The target is an AlpA family transcriptional regulator from Nitrosomonas.

Target sequence, possibly one domain of the protein: MNQTISTPQHQLQQKKHQSTSQLERLLYLAEVEFQTGFKTSFLYQLMKEGKFPKPVKIGNASRWRESEVQQWIHDQINVASSKHPKA

Starting minibinder: SYAALDAAVEEFKADVRRALDAGDYELLEELVDEYAVRHVDILVAQRGEELGINSPEAYEELREFYKEMFEDIMYAAIEERRAELAAANQ

Computed backbone of the complex, before any changes:
């Protein structure tokens, strides 16, 4: 019965088997660039056009919700690679 | 094309790193403002009439947008440096 005491952050990251959990990571800009493969200048132009998720502000720091960034990536891939509908 | 803005971002990152290495935090605020104004002035000179940047209000809106971009880059650099220093203290 030896339970390790862990922070809420570690508990959320130690999921048993669920990849669709409600984990949220707040990404800073370098992580957004890494996940999307796009440079800051391009990402900010997309945000200006309303075509990329806007950050949340924590104090002066901007952070992006990972779920929103990943959904954006998924949406771009689906448009580009989906099988065209044949009726 | 975003090549000019990409180049400005890389120059800004280098300037921010130098300011952080020198402990010159007042310079950080100046760099953000200077880079935002410089980029917006370029946009106005090149495409101001085409983009409708013909009023102080339109100019200021654009300046605030790029100021926020450079602030985000600056804060990311500050956090990266803090992580580097924490790792070095192990």
């Amino acid at each position: 019965m030896n339970q390790t005491i862990s922070t809420p952050q570690h508990q959320l990251q130690q999921k048993k088997h669920q990849s669709t959990s409600q984990l949220e990571r707040l990404l800073y800009l370098a992580e957004v660039e890494f996940q999307t493969g796009f440079k800051t200048s391009f990402l900010y132009q997309l945000m200006k056009e309303g075509k990329f998720p806007k950050p949340v502000k924590i104090g002066n720091a901007s952070r992006w919700r990972e779920s929103e960034v990943q959904q954006w990536i998924h949406d771009q891939i689906n448009v580009a690679s989906s099988k065209h509908p044949k009726a | 094309s975003y090549a000019a803005l990409d180049a400005a971002v890389e120059e800004f990152k280098a300037d921010v790193r130098r300011a952080l290495d020198a402990g010159d935090y007042e310079l950080l605020e100046e760099l953000v403002d200077e880079y935002a104004v410089r980029h917006v002035d370029i946009l106005v000179a090149q495409r101001g009439e085409e983009l409708g940047i013909n009023s102080p209000e339109a100019y200021e809106e654009l300046r605030e947008f790029y100021k926020e971009m450079f602030e985000d880059i600056m804060y990311a650099a500050i956090e990266e440096r803090r992580a580097e220093l924490a790792a070095a203290n192990q």

Every structure here was predicted, and each edit's effect came from comparing computed interfaces rather than from measurement.

## Candidate 1: Y66F

Once Y66F was in the sequence, predicted affinity was lower. Tyr66, on the binder's third helix, had formed a hydrogen bond to the target's Gln45. Phenylalanine kept the ring but lacked the hydroxyl, and it made no lasting contact with the target. The binder also shifted, suggesting that the bond had helped hold it in position. The starting design remained the template, the best design so far and the basis for the next edit.

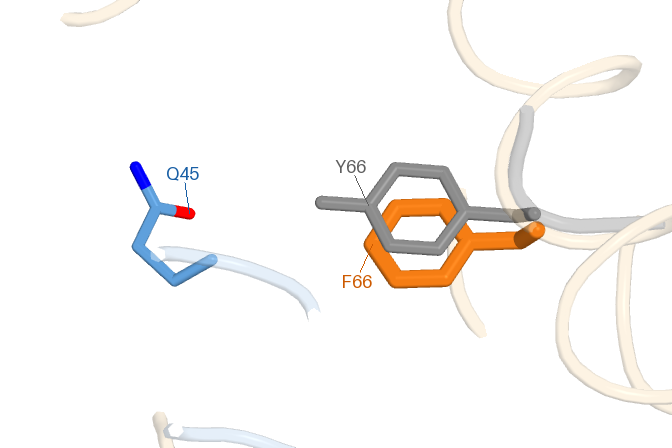
Y66F beside the target's Gln45, with the old side chain in gray, the new one in orange and target residues in blue. These views use one predicted model apiece and draw its polar contacts as dashes; some don't hold up in repeat predictions, and the text doesn't count them.

## Candidate 2: A4E

The effect of A4E on predicted binding, judged against the template, was neutral. Neither alanine nor glutamate at this spot on the binder's first helix kept in touch with the target, so the added charge apparently had nothing to act on. The edit was not kept.

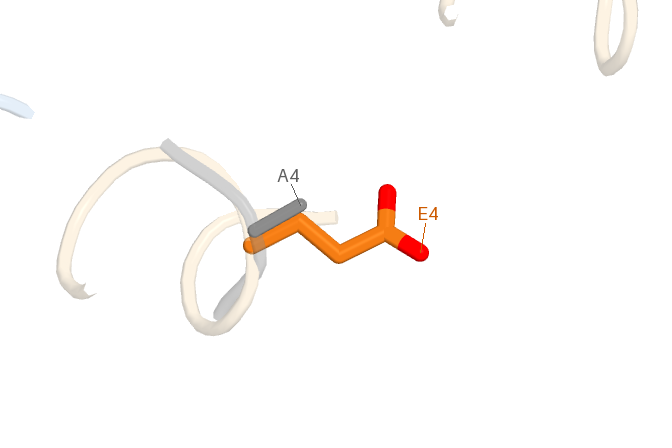
A4E, with no target residue near enough to be drawn.

## Candidate 3: Y75N

For Y75N, the affinity prediction came back essentially flat. The binder's Tyr75, on the third helix, had rested against Asn60 in a target loop and hydrogen-bonded to it. Asparagine gave up the packing but bonded to the backbone of Asn60, which may have been a fair trade. The template kept its tyrosine.

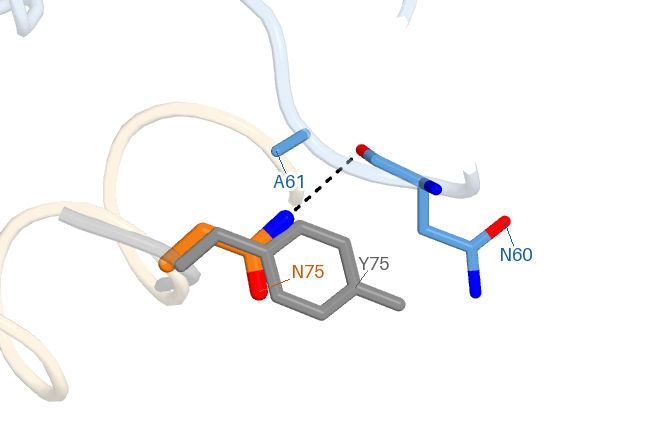
Y75N with the target's Asn60 and Ala61.

## Candidate 4: I73Y

With I73Y in place, predicted affinity was far lower. Ile73, on the binder's third helix, had nestled against Thr40 in a target helix. With tyrosine there, the complex could no longer be modelled reliably. A likely reading is that a space suited to a compact, branched side chain could not take a long aromatic one. The edit was dropped.

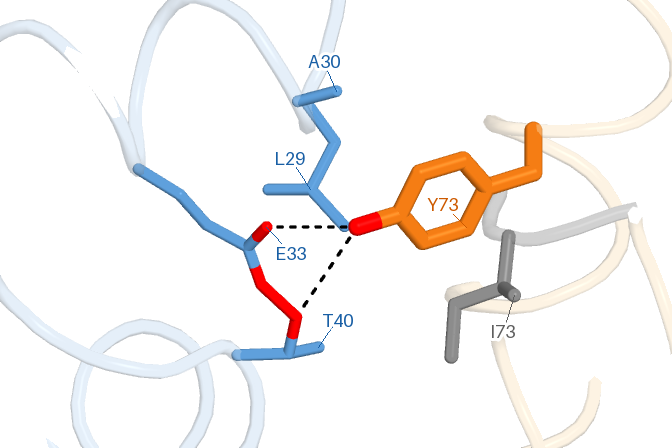
I73Y with the target's Leu29, Ala30, Glu33 and Thr40.

## Candidate 5: Y75W

Judged against the template, Y75W had little effect on predicted binding. Tryptophan lay against the target's Asn60 as tyrosine had, but without the hydrogen bond. Together with the asparagine result, this suggested that either packing or a polar link could serve here. The template did not change.

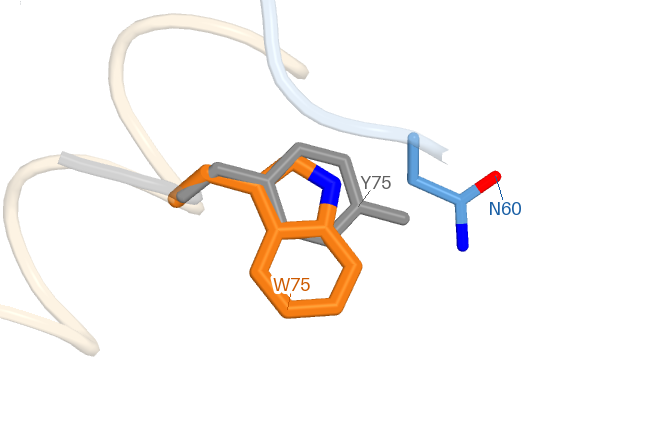
Y75W beside the target's Asn60.

## Candidate 6: Y75G

The affinity prediction for Y75G came back down. With no side chain, the binder's Gly75 only grazed the target's Asn60, and new packing between the binder's Asp72 and the target's Ser62 did not make up the difference. Glycine also tends to destabilize helices, so both lost contact and a looser third helix may have contributed. Tyr75 stayed.

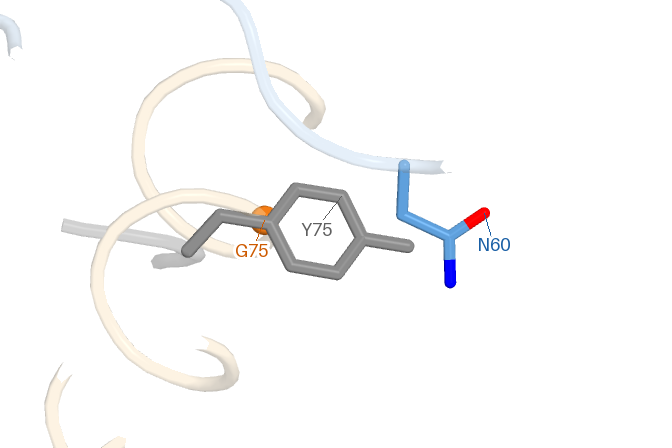
Y75G beside the target's Asn60.

## Candidate 7: M69V

Once M69V was introduced, predicted affinity fell sharply. Met69, on the binder's third helix, had lain against the target's Thr40 and Tyr44, and the valine candidate had no dependable bound arrangement. Methionine is long and flexible, while valine is short and branches next to the backbone, so it probably could not fill the same space. The edit was discarded.

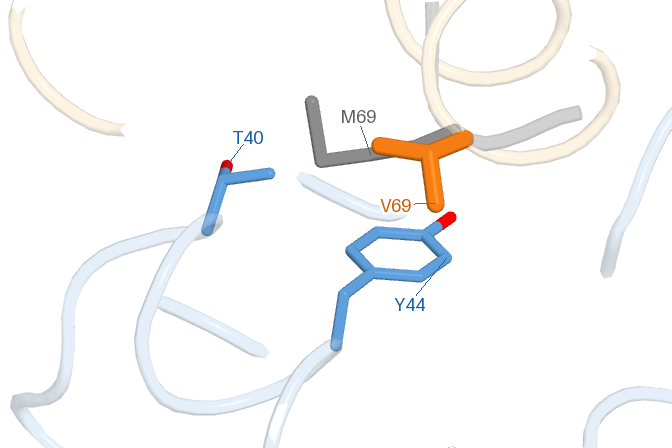
M69V with the target's Thr40 and Tyr44.

## Candidate 8: A77L

The effect of A77L on predicted binding was a large improvement over the template. Yet position 77, on the binder's third helix, made no regular contact with the target as either alanine or leucine.

The differences appeared elsewhere. The binder's Asp6 now leaned on the target's Lys39, and its Phe65 reached the target's Met47. Meanwhile, the binder's Leu5 lost its packing on the target's Ser41, and its Tyr75 lost the hydrogen bond to Asn60. These swaps did not obviously explain so large a gain, though leucine may have firmed up the binder's own helical packing. This candidate became the template.

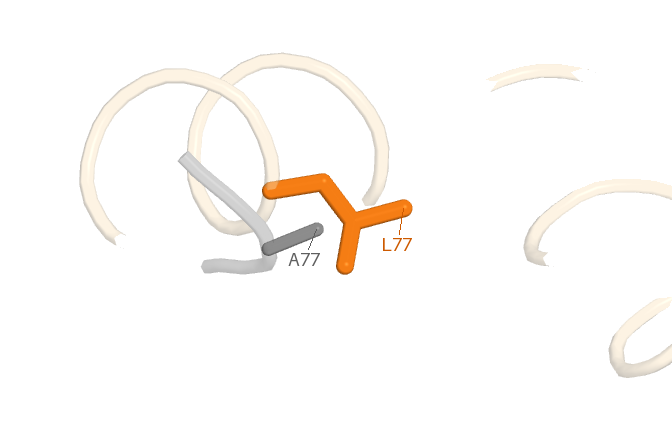
A77L, with no target residue close enough to be shown.

## Candidate 9: M69G

For M69G, the affinity prediction came back far below the template's. Glycine removed the binder side chain that had covered the target's Thr40 and Tyr44, and no trustworthy complex emerged. Since valine had fared similarly, the position seemed to need methionine's reach as well as its hydrophobic character. Met69 was retained.

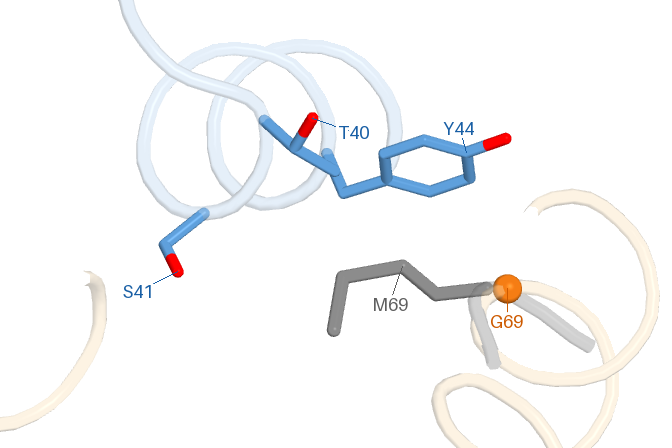
M69G laid onto the earlier design's pose, with the target's Thr40, Ser41 and Tyr44.

## Candidate 10: L62D

Once L62D was in the sequence, predicted affinity was higher. Leu62, on the binder's third helix, had simply rested against Lys48 in a target helix. Aspartate kept that contact and added a salt bridge, pairing its negative charge with the lysine's positive tip. That pairing plausibly drove the gain, even though the binder's Asp6 lost a hydrogen bond to the target's Ser41. The new template carried A77L+L62D.

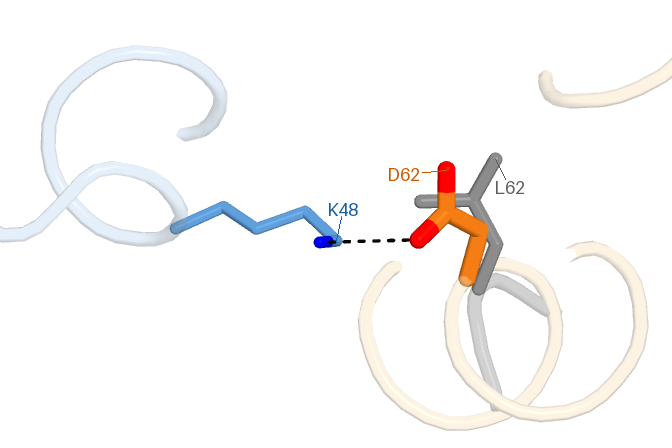
L62D beside the target's Lys48.

## Candidate 11: Y75K

Relative to the template, the effect of Y75K was a reduction in predicted binding. The binder's Tyr75 by now only packed against the target's Asn60. Lysine did the same and also hydrogen-bonded to that residue's backbone, while the binder's Tyr2 picked up contact with the target's Gln45.

The contacts therefore did not account for the decline. One possibility is that a positive charge was unwelcome near the target's Lys57 and Arg63, a problem the uncharged asparagine and tryptophan would have avoided. The edit was set aside.

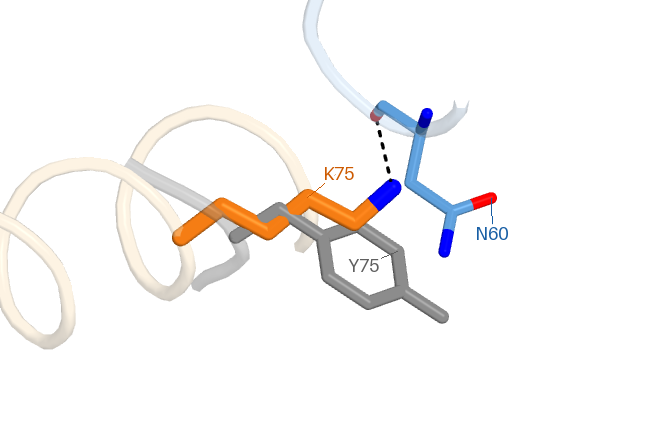
Y75K beside the target's Asn60.

## Candidate 12: D72Q

The affinity prediction for D72Q pointed down. Asp72, on the binder's third helix, had hydrogen-bonded to the target's Tyr44 and Ser62 and formed a salt bridge with Lys57 on a target strand. Glutamine instead bonded to the backbone of the target's Asn60 and Ser62 and pressed against Ala61 and Ser62. The binder's Glu68 also gained a hydrogen bond to Ser62.

The new contacts apparently could not replace the charge pair and the link to Tyr44, which pointed to a preference for a short, acidic side chain. The template kept Asp72.

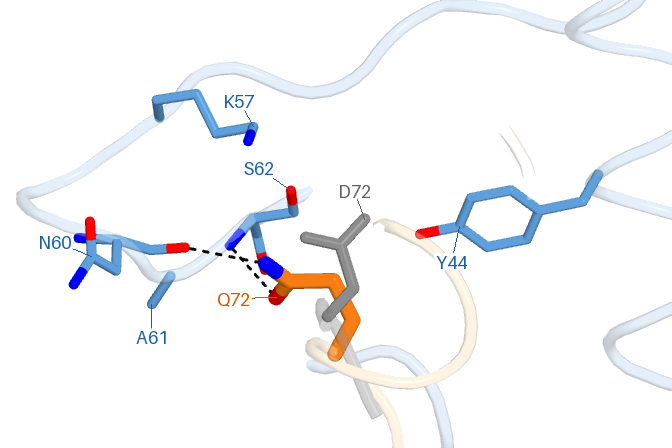
D72Q with the target's Tyr44, Lys57, Asn60, Ala61 and Ser62.

## Candidate 13: L43Y

With L43Y in the sequence, predicted affinity was much lower. Leu43, on the binder's second helix, had only brushed the target's Gln45, and tyrosine made no consistent target contact. Elsewhere, the binder's Asp6 and Asp62 lost their packing on the target's Lys39 and Lys48, respectively, while its Leu5 gained contact with Gln45. The bulkier ring may have disturbed how the binder's helices fitted together, an indirect effect. The edit was not carried forward.

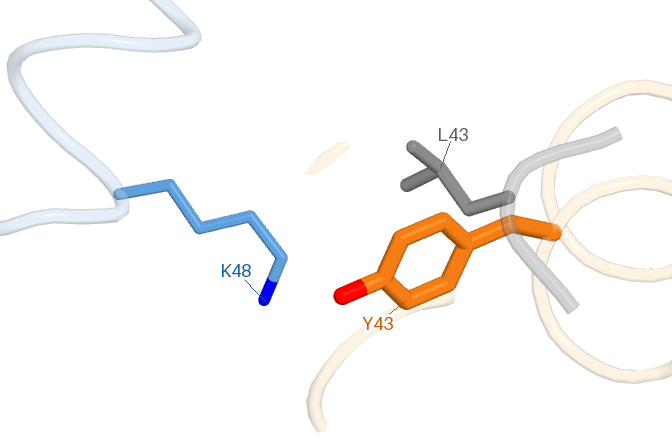
L43Y and the target's Lys48, with the old binder laid onto the new pose.

## Candidate 14: F65Y

The effect of F65Y on predicted binding was roughly neutral. Phe65, on the binder's third helix, had sat against Tyr44, Met47 and Lys48 along a target helix. Tyrosine still packed on Tyr44 and Lys48 and added hydrogen bonds to their backbone, but lost Met47. The ring seemed to do the main work, with the gains and losses about cancelling. Phe65 remained in the template.

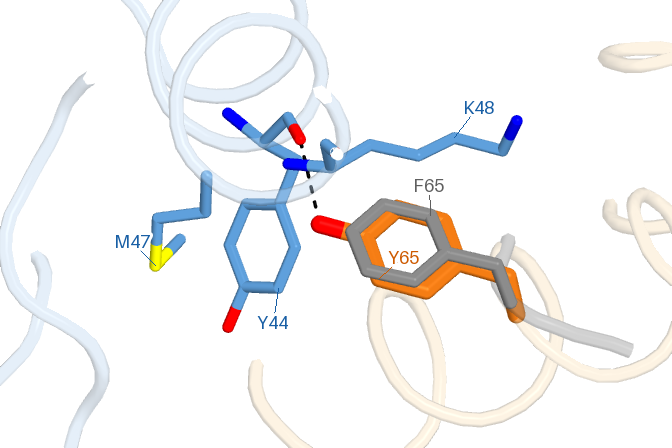
F65Y with the target's Tyr44, Met47 and Lys48.

## Candidate 15: L51N

For L51N, the affinity prediction came back about level. Leu51, in a binder loop, had made only glancing contact with the target's Gln45 and Glu49, and asparagine had no lasting contact at all. Such peripheral touches appeared to be worth little. The template was left as it was.

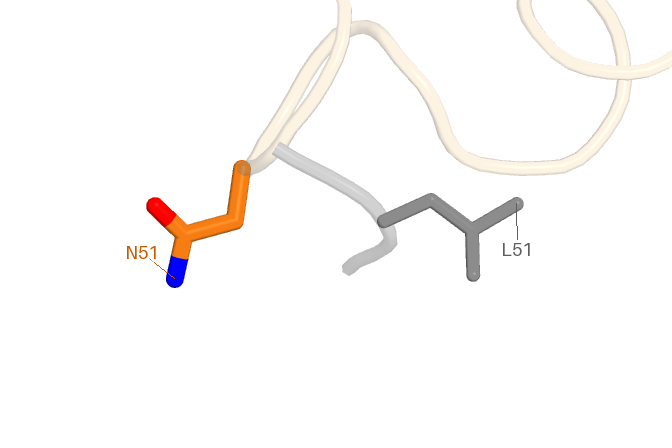
L51N, with the old binder laid onto the new pose and no target residue near enough to be drawn.

## Candidate 16: F65E

Once F65E was made, predicted affinity was far lower. The binder lost the ring that had covered the target's Tyr44, Met47 and Lys48, and it could not be placed with any certainty. Although glutamate can pair with lysine, this patch probably called for a broad, nonpolar face against the tyrosine, the methionine and the lysine's hydrocarbon stem. The edit was dropped.

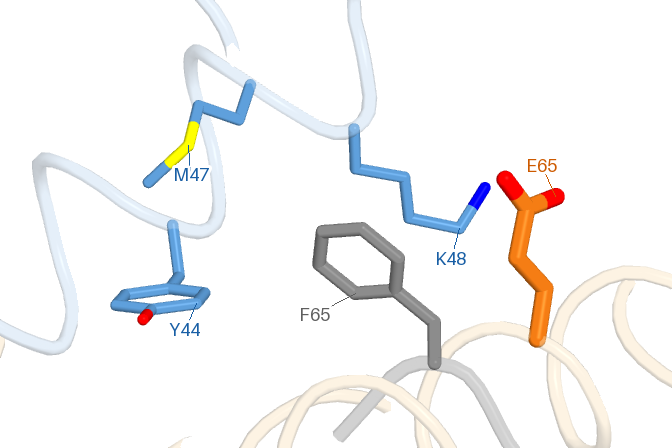
F65E laid onto the earlier design's pose, with the target's Tyr44, Met47 and Lys48.

## Candidate 17: F65Q

Judged against the template, F65Q brought a large reduction in predicted binding. Glutamine resembles glutamate without the charge, yet it too left no reliable complex in place of the binder's contacts with the target's Tyr44, Met47 and Lys48. Charge alone was therefore unlikely to explain the glutamate result. With tyrosine tolerated, the missing aromatic ring was the more probable cause. The template kept Phe65.

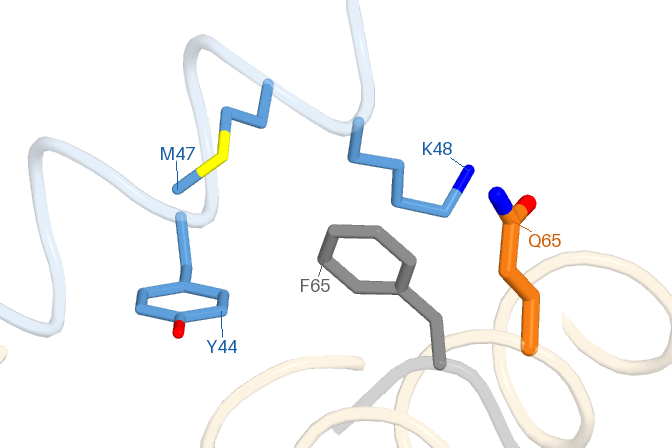
F65Q laid onto the earlier design's pose, with the target's Tyr44, Met47 and Lys48.

## What the predictions favor

The best design overall carried A77L+L62D. It had a confidently modelled interface and was predicted to bind far better than the starting design.

Final sequence: SYAALDAAVEEFKADVRRALDAGDYELLEELVDEYAVRHVDILVAQRGEELGINSPEAYEEDREFYKEMFEDIMYALIEERRAELAAANQ

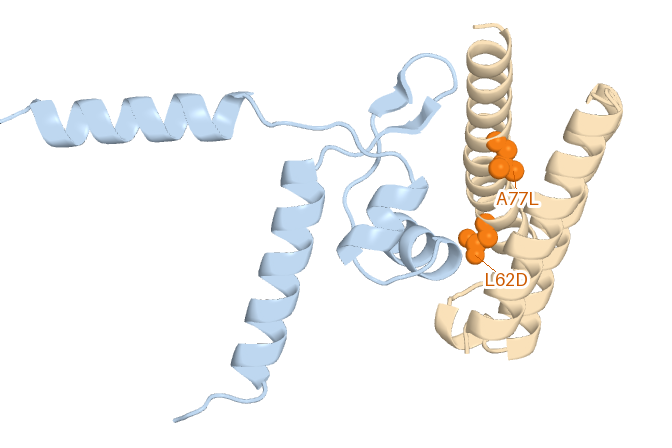
The whole final complex, with the target in pale blue, the binder in pale orange and side chains that differ from the start as orange spheres.

The predictions favor a binder whose third helix presents a closely fitted nonpolar face. That means an aromatic ring at position 65 against the target's Tyr44 and Lys48, a long methionine at 69 over Thr40 and Tyr44, and a compact isoleucine at 73 beside Thr40. Leucine is preferred to alanine at 77, although it has no steady contact with the target.

Around that face, the models favor the binder's Asp62 paired with the target's Lys48, its Asp72 paired with Lys57, and its Tyr66 hydroxyl directed at Gln45. Binder position 75 accepts tyrosine, tryptophan or asparagine against the target's Asn60. The final model also showed the binder's Glu79 pairing with the target's Arg63, and its Tyr2, Leu5, Asp6 and His39 lying along the target's Lys39, Ser41 and Phe42, but no edit tested those binder positions.

On the binder, the predictions argue against replacing the ring at 65 with a polar chain, shortening 69, putting a bulky tyrosine at 43 or 73, removing the hydroxyl at 66 or the charge at 72, and placing glycine or lysine at 75.